User: How can a nanobody grip a mostly helical site where greasy leucines and aromatic rings lie among charged side chains that need polar partners? The target is a PadR family transcriptional regulator from Bacteroidota.

Target sequence: MGNSENTEKPEGGVERAATAQAQMRKGVLELCILSILSQGDAYPTEIIDKLKDTKLVVVEGTLYPLLTRLKNTGLLGYRWEESTSGPPRKYYKLTEIGAQYLKELQLSWTELVDAVNKTIEKGKNNI

Starting nanobody: DVQLQESGGGSVQAGGSLTLSCTASGLSGYIIRAGWYRQAPGKERELIATIIGSIGTQYKDSVQGRFIITRDNTGDNTKSTVTLQMNRLKPEDTAVYYCNTMYLFLFSDTWGQGTRVTVSS

Predicted complex (target, then binder):
Amino acid sequence: MGNSENTEKPEGGVERAATAQAQMRKGVLELCILSILSQGDAYPTEIIDKLKDTKLVVVEGTLYPLLTRLKNTGLLGYRWEESTSGPPRKYYKLTEIGAQYLKELQLSWTELVDAVNKTIEKGKNNI
Amino acid sequence: DVQLQESGGGSVQAGGSLTLSCTASGLSGYIIRAGWYRQAPGKERELIATIIGSIGTQYKDSVQGRFIITRDNTGDNTKSTVTLQMNRLKPEDTAVYYCNTMYLFLFSDTWGQGTRVTVSS
């Protein structure tokens, strides 16, 4: 008598690891965007392409709200770029406050990575 | 969800002082940046004061020396408070004031309703 087929496969460690990876990527995406813009002004498709080169795949639905927040909080601005072959294009750029914020995020990332690495090393010693 | 509640606005005569407060709740975590913004009628919202982690405070020229942003890192992590002390207020400071907080490695795109400040001559 098994009318209640359990169609939910166990959502084991692989799916939880993928969800945790997505959360970590969201948590560091701000740092990555600011770092890209510290190297040169860019419009969103260029930011997506550079993230793709680092295997951080970001869709437009995730990127645009974040760019909008970073602009509205004063960390980014934009400028018009004249073009000899088409209409002017809008480029995002890092503001001075945004550059200072990036420095703080870089320090915080270094501290986080060190803390995580120490924790992982302790786990290896107990296995 | 982060929820932001601004308070402390009101009417004051030129030369007066007000203290604005912002309570950020609904998310436990480290606030790595906070900022105060204002929006006068017909104008865009502008950043006027910010505090960034270990770097410290920065101010727009129009408020430098008159406004002081502070962040209260209490041991009670159910609320976080960001404060703006506004001194020697001018009629040009009349606006709705908003705070915003950014948590370390967390995305939030939420604004409160703001608090109105009116400075009469």

Expert: It has to cover nonpolar surface while satisfying the polar groups nearby. At the start, CDR1 and CDR2 meet target Tyr101 and Glu104, while CDR3 reaches target Arg69, Trp109 and Leu112. All structures and binding effects here are predicted, not measured. Numbering is sequential along each chain, with no antibody scheme.

User: Call the best design so far the reference. What does the substitution p.Gly56Tyr do to it?

Expert: Binder Gly56, in CDR2, has no lasting target contact, yet the candidate shows a large predicted loss. No reliable pose emerges; the loop may need glycine's flexibility or small size.

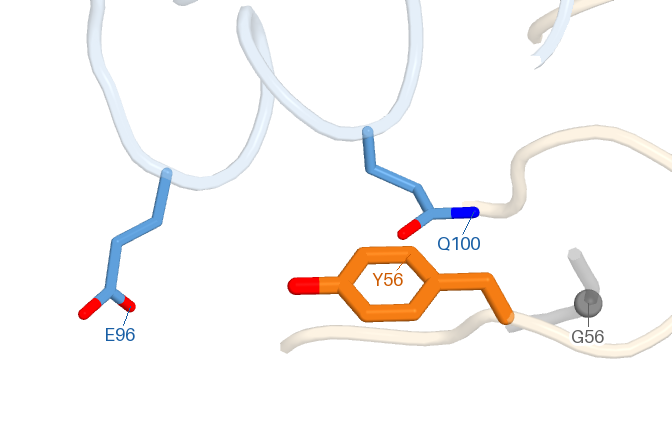
Binder p.Gly56Tyr is shown near target Glu96 and Gln100, with the old side chain gray, the new one orange and target residues blue. Dashes in these pictures mark polar contacts in a single prediction; only those that persist from model to model count as bonds in the text.

User: What about p.Phe107Gly?

Expert: Binder Phe107, in CDR3, rests against target Leu66 and Arg69. Removing its ring is predicted to be very damaging. The binding geometry becomes uncertain, plausibly because glycine leaves that surface uncovered.

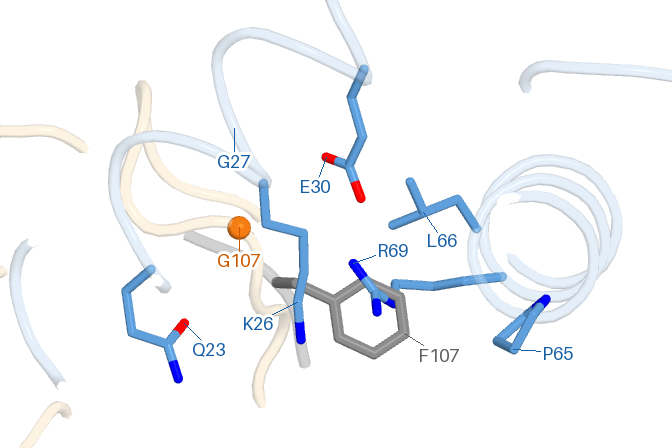
Binder p.Phe107Gly appears with target Lys26, Leu66 and Arg69.

User: And p.Ser108Asp, next door?

Expert: Binder Ser108 hydrogen-bonds through its backbone to target Arg69. This candidate is expected to be a much weaker binder and cannot be placed confidently. Adding a negative charge near arginine apparently does not guarantee a useful pairing.

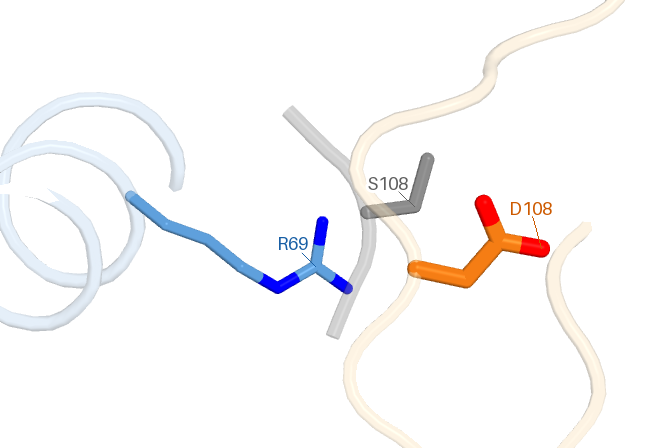
Binder p.Ser108Asp is drawn beside target Arg69.

User: How does p.Phe105Leu fare?

Expert: Binder Phe105, in CDR3, lies against target Ser108, Trp109 and Leu112. The predicted loss is large, with no dependable pose. In this setting, the smaller leucine may fit the patch less well.

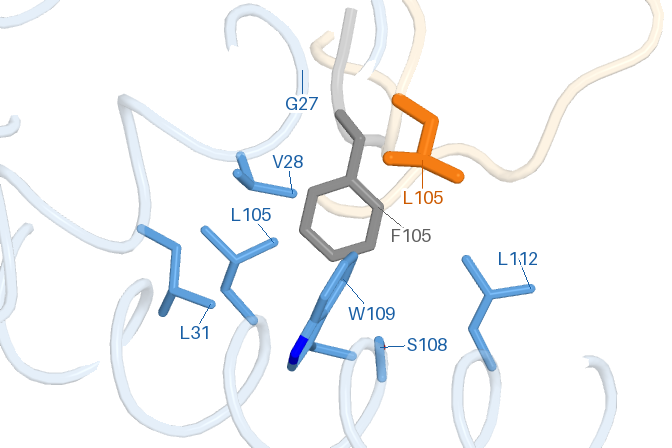
Binder p.Phe105Leu appears with target Ser108, Trp109 and Leu112.

User: What if they are combined as p.Phe105Leu + p.Ser108Asp?

Expert: This alters the binder residues touching target Trp109 and Arg69, respectively. A loss is predicted, though milder than for either alone. The pose remains unresolved, so contacts cannot explain the difference.

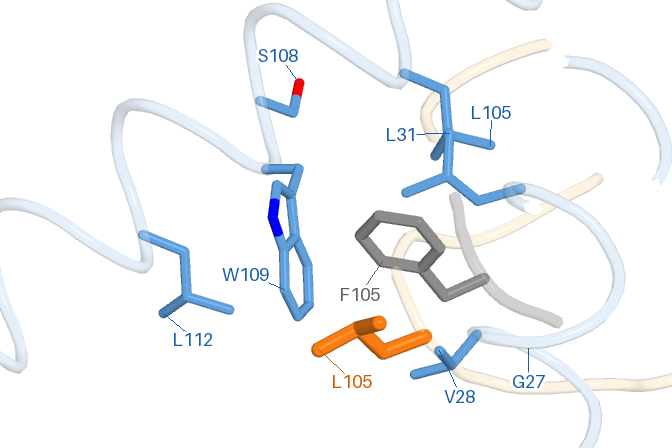
Binder p.Phe105Leu is shown among target Val28, Trp109 and Leu112.

User: And p.Ser108Gly?

Expert: Binder Ser108 contacts target Arg69 through backbone atoms, which glycine also has. Still, the predicted loss is large and the placement uncertain. Since aspartate also fares badly, serine's side chain may help shape the loop.

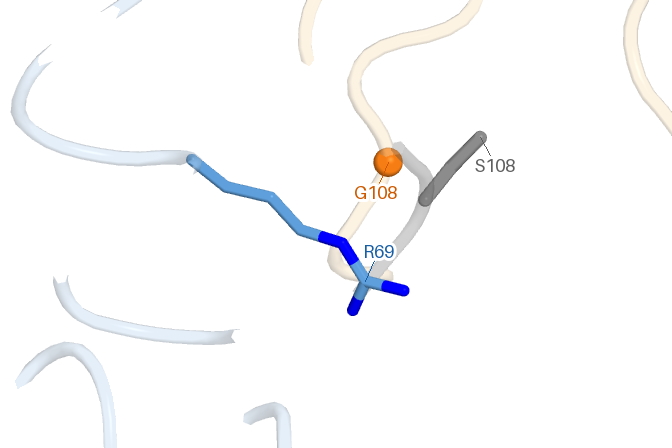
Binder p.Ser108Gly is drawn near target Arg69.

User: What does p.Ile32Leu + p.Arg33Tyr do in CDR1?

Expert: Binder Ile32 touches target Tyr101 and Glu104. Binder Arg33 touches target Leu75 and Tyr101 and hydrogen-bonds to the Thr73 backbone. The pair brings a predicted gain and becomes the reference.

Both new residues keep those contacts, with binder Leu32 also reaching target Leu105 and binder Tyr33 leaning on target Thr73. Binder Ile52 picks up target Gln100, while binder Tyr37 loses its hydrogen bond to target Thr73. Broader nonpolar packing may explain the gain, but neither substitution can be credited alone.

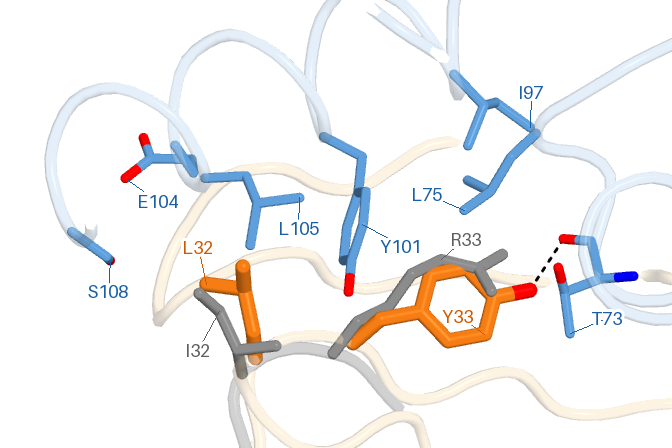
Binder p.Ile32Leu + p.Arg33Tyr appears with target Thr73, Leu75, Tyr101 and Leu105.

User: From there, what about p.Phe107Ile?

Expert: Binder Phe107 now contacts target Lys26, Leu66 and Arg69. Isoleucine is predicted to be very damaging, leaving no credible pose. A branched chain may not replace a flat ring against the long carbon stems of lysine and arginine.

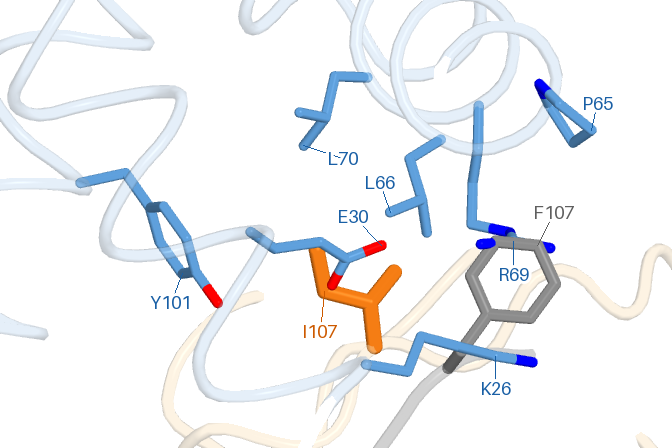
Binder p.Phe107Ile is shown with target Lys26, Leu66 and Arg69.

User: And p.Leu32Trp?

Expert: Binder Leu32 sits against target Tyr101, Glu104 and Leu105. A much weaker binder is expected. Its placement is unclear, and the indole may be too bulky for a space that accepts leucine or isoleucine.

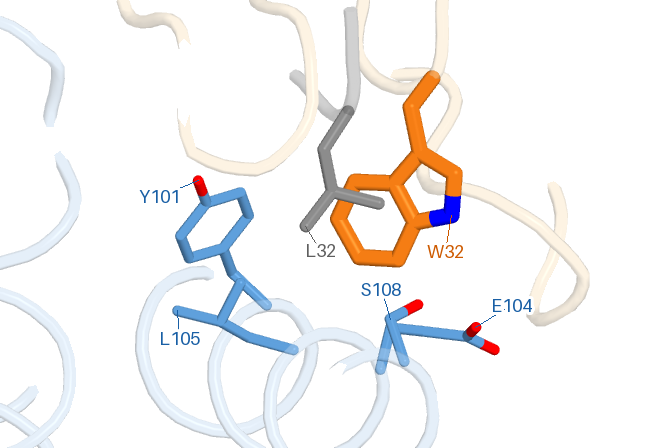
Binder p.Leu32Trp appears beside target Tyr101, Glu104 and Leu105.

User: What happens with p.Leu104Tyr?

Expert: Binder Leu104, in CDR3, touches target Ser108. The result is a predicted loss. The tyrosine does hydrogen-bond to that serine's backbone and reach target Leu112, and binder Asp109 gains a salt bridge to target Lys26. However, binder Tyr33 loses packing with target Thr73 and Leu75, as does binder Ile52 with target Tyr101. The new polar contacts may not repay that cost.

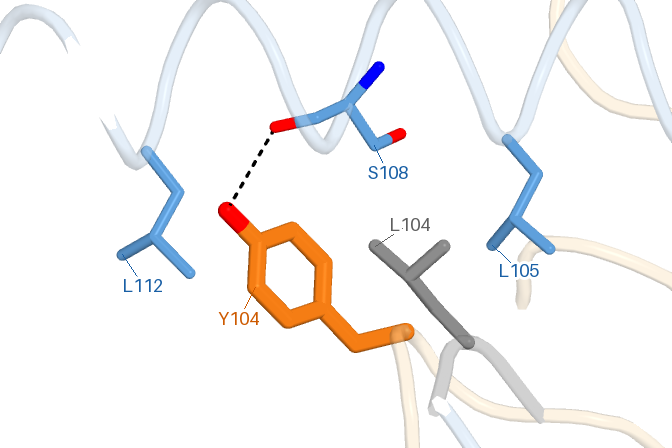
Binder p.Leu104Tyr is drawn with target Leu105, Ser108 and Leu112.

User: How about p.Phe107Leu?

Expert: This replaces the binder ring lying against target Lys26, Leu66 and Arg69, at a large predicted loss. No trustworthy pose results, again suggesting that hydrophobicity alone is insufficient here.

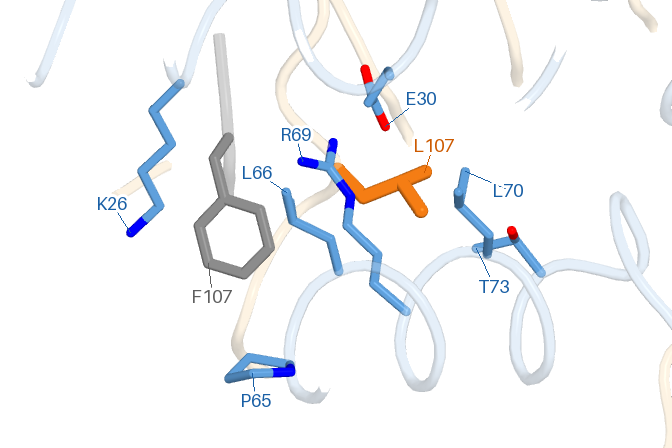
Binder p.Phe107Leu is overlaid on the reference pose near target Lys26, Leu66 and Arg69.

User: And p.Tyr33Thr + p.Ile52Glu?

Expert: Binder Tyr33 contacts target Thr73, Leu75 and Tyr101; binder Ile52 contacts target Ile97, Gln100, Tyr101 and Glu104. Changing both is predicted to be very damaging, and the arrangement is uncertain. Lost ring packing or repulsion from target Glu104 could be responsible.

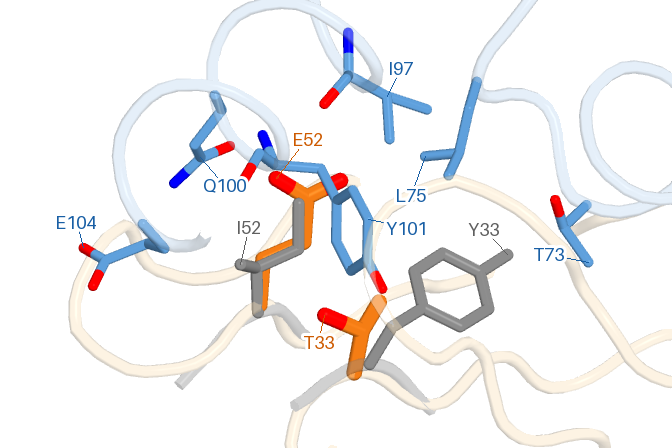
Binder p.Tyr33Thr + p.Ile52Glu is overlaid on the reference pose near target Thr73, Tyr101 and Glu104.

User: What of p.Leu32Ile + p.Phe107Ile?

Expert: Binder Leu32 meets the target helix around Tyr101, and binder Phe107 the patch around target Leu66. This candidate is expected to bind much more weakly and has no settled pose. The ring replacement, already damaging alone, could account for that.

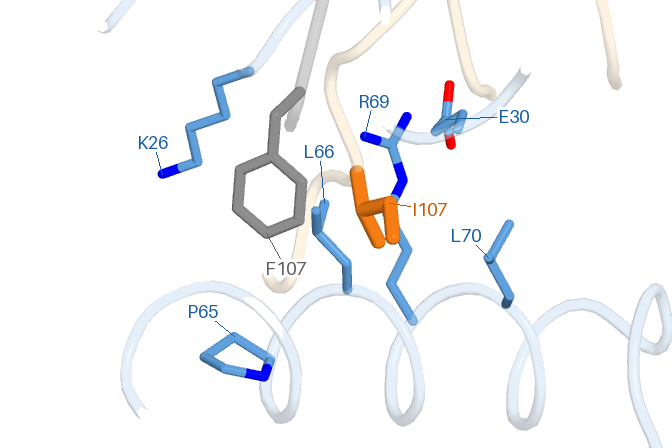
Binder p.Phe107Ile is laid onto the reference pose beside target Lys26, Leu66 and Arg69.

User: What does p.Phe105Leu do on this reference?

Expert: Here binder Phe105 touches target Leu105, Ser108, Trp109 and Leu112. A large predicted loss follows, without a reliable pose. Leucine may again cover too little of the patch in this setting.

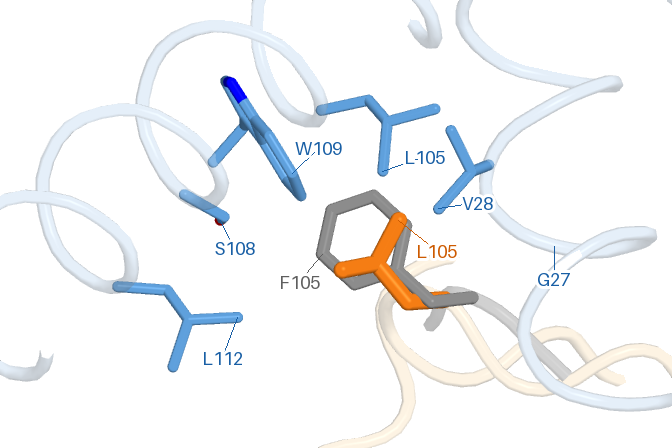
Binder p.Phe105Leu appears with target Leu105, Ser108, Trp109 and Leu112.

User: And p.Tyr33Arg + p.Tyr103His?

Expert: Binder Tyr33 lies against target Thr73, Leu75 and Tyr101, while binder Tyr103, in CDR3, only grazes that tyrosine. The pair is predicted to be highly damaging. With no clear pose, altered CDR1 packing cannot be separated from a possible change in CDR3 shape.

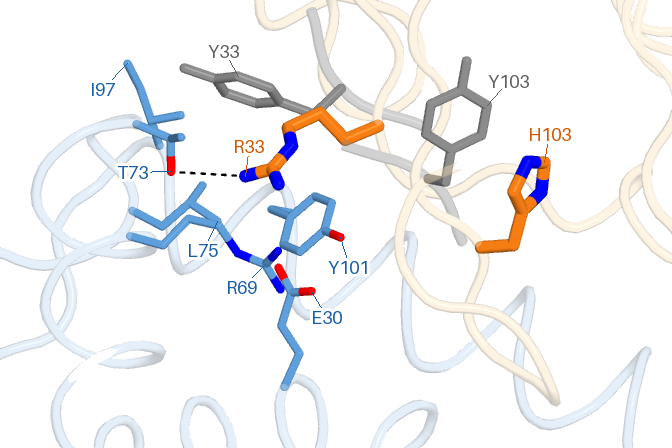
Binder p.Tyr33Arg + p.Tyr103His is shown with target Arg69, Thr73, Leu75 and Tyr101.

User: What about p.Gly53Lys?

Expert: Binder Gly53, in CDR2, makes no consistent target contact. This candidate is expected to be a stronger binder and becomes the reference.

Binder Lys53 lies against target Glu104, and binder Ser54 regains its hydrogen bonds to that glutamate. Binder Tyr37 recovers its bond to the target Thr73 backbone, although binder Leu32 and Tyr33 give up some packing. The positive charge may help settle CDR2 beside the acidic side chain, even without a modelled salt bridge.

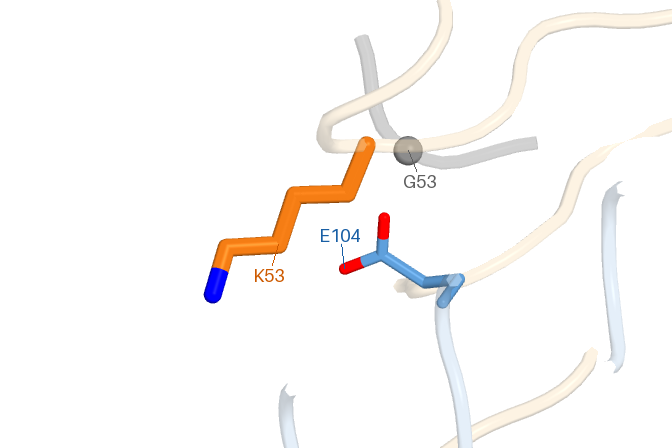
Binder p.Gly53Lys is drawn beside target Glu104.

User: And p.Phe105Leu on this reference?

Expert: Binder Phe105 now touches target Gly27, Trp109 and Leu112. This time leucine gives a predicted gain and is carried forward. It contacts target Val28, Trp109 and Leu112, while binder Leu104 gains target Trp109 and binder framework Trp111 gains target Thr73.

Only binder Lys53 distinguishes this candidate from the previous p.Phe105Leu candidate. It may shift how the nanobody sits, so that leucine fits where the ring was once preferred.

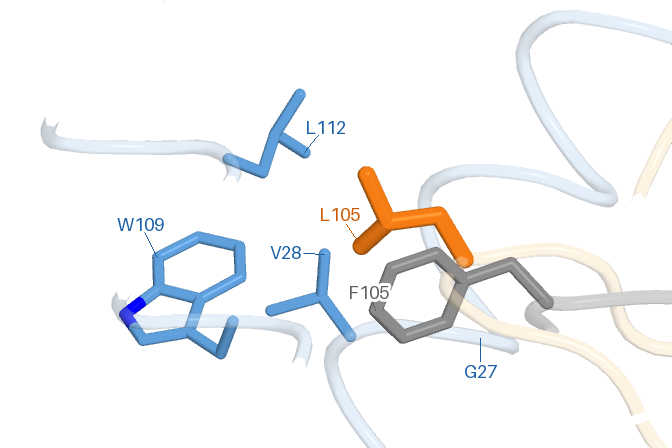
Binder p.Phe105Leu appears with target Gly27, Val28, Trp109 and Leu112.

User: How does p.Gly56Tyr + p.Phe107Gly fare?

Expert: Binder Gly56 still lacks a stable contact, and binder Phe107 touches target Lys26, Leu66 and Arg69. The combination is predicted to be damaging. Binder Tyr56 reaches target Gln100 and Glu104, but binder Gly107 only brushes target Arg69, and binder Tyr37 loses target Thr73. Added packing, including some in CDR1, probably cannot offset those losses.

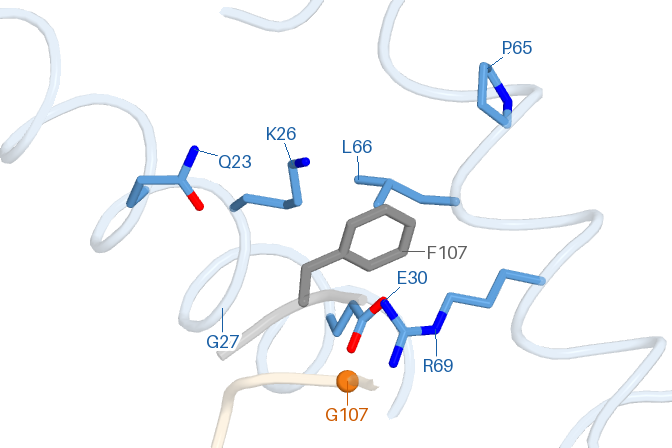
Binder p.Phe107Gly is shown near target Lys26, Leu66 and Arg69.

User: Which design is best overall?

Expert: The one carrying p.Ile32Leu + p.Arg33Tyr + p.Gly53Lys + p.Phe105Leu. It shows a large predicted gain over the start, with moderate confidence in its interface.

Final sequence: DVQLQESGGGSVQAGGSLTLSCTASGLSGYILYAGWYRQAPGKERELIATIIKSIGTQYKDSVQGRFIITRDNTGDNTKSTVTLQMNRLKPEDTAVYYCNTMYLLLFSDTWGQGTRVTVSS

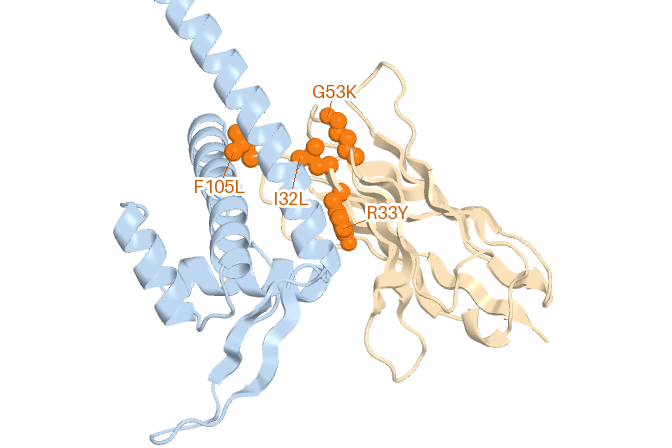
The whole complex shows the target in pale blue and the binder in pale orange, with substituted side chains as orange spheres.

User: So what does this target want from a binder?

Expert: The predictions favor a CDR3 that surrounds target Arg69, with hydrogen bonds from binder Asn100 and the backbones of binder Thr101 and Ser108, plus the ring of binder Phe107. They favor binder Leu32 together with Tyr33, whose ring covers target Leu75 and Tyr101. At target Glu104, they prefer the binder's nonpolar Ile52, positive Lys53 and hydrogen-bonding Ser54. Binder leucines at 104 and 105 suit target Trp109 and Leu112, though without binder Lys53, phenylalanine is preferred at 105.

On the binder, they disfavor losing the ring at 107, aspartate or glycine at 108, tryptophan at 32, tyrosine at 56 or 104, and threonine at 33 paired with glutamate at 52.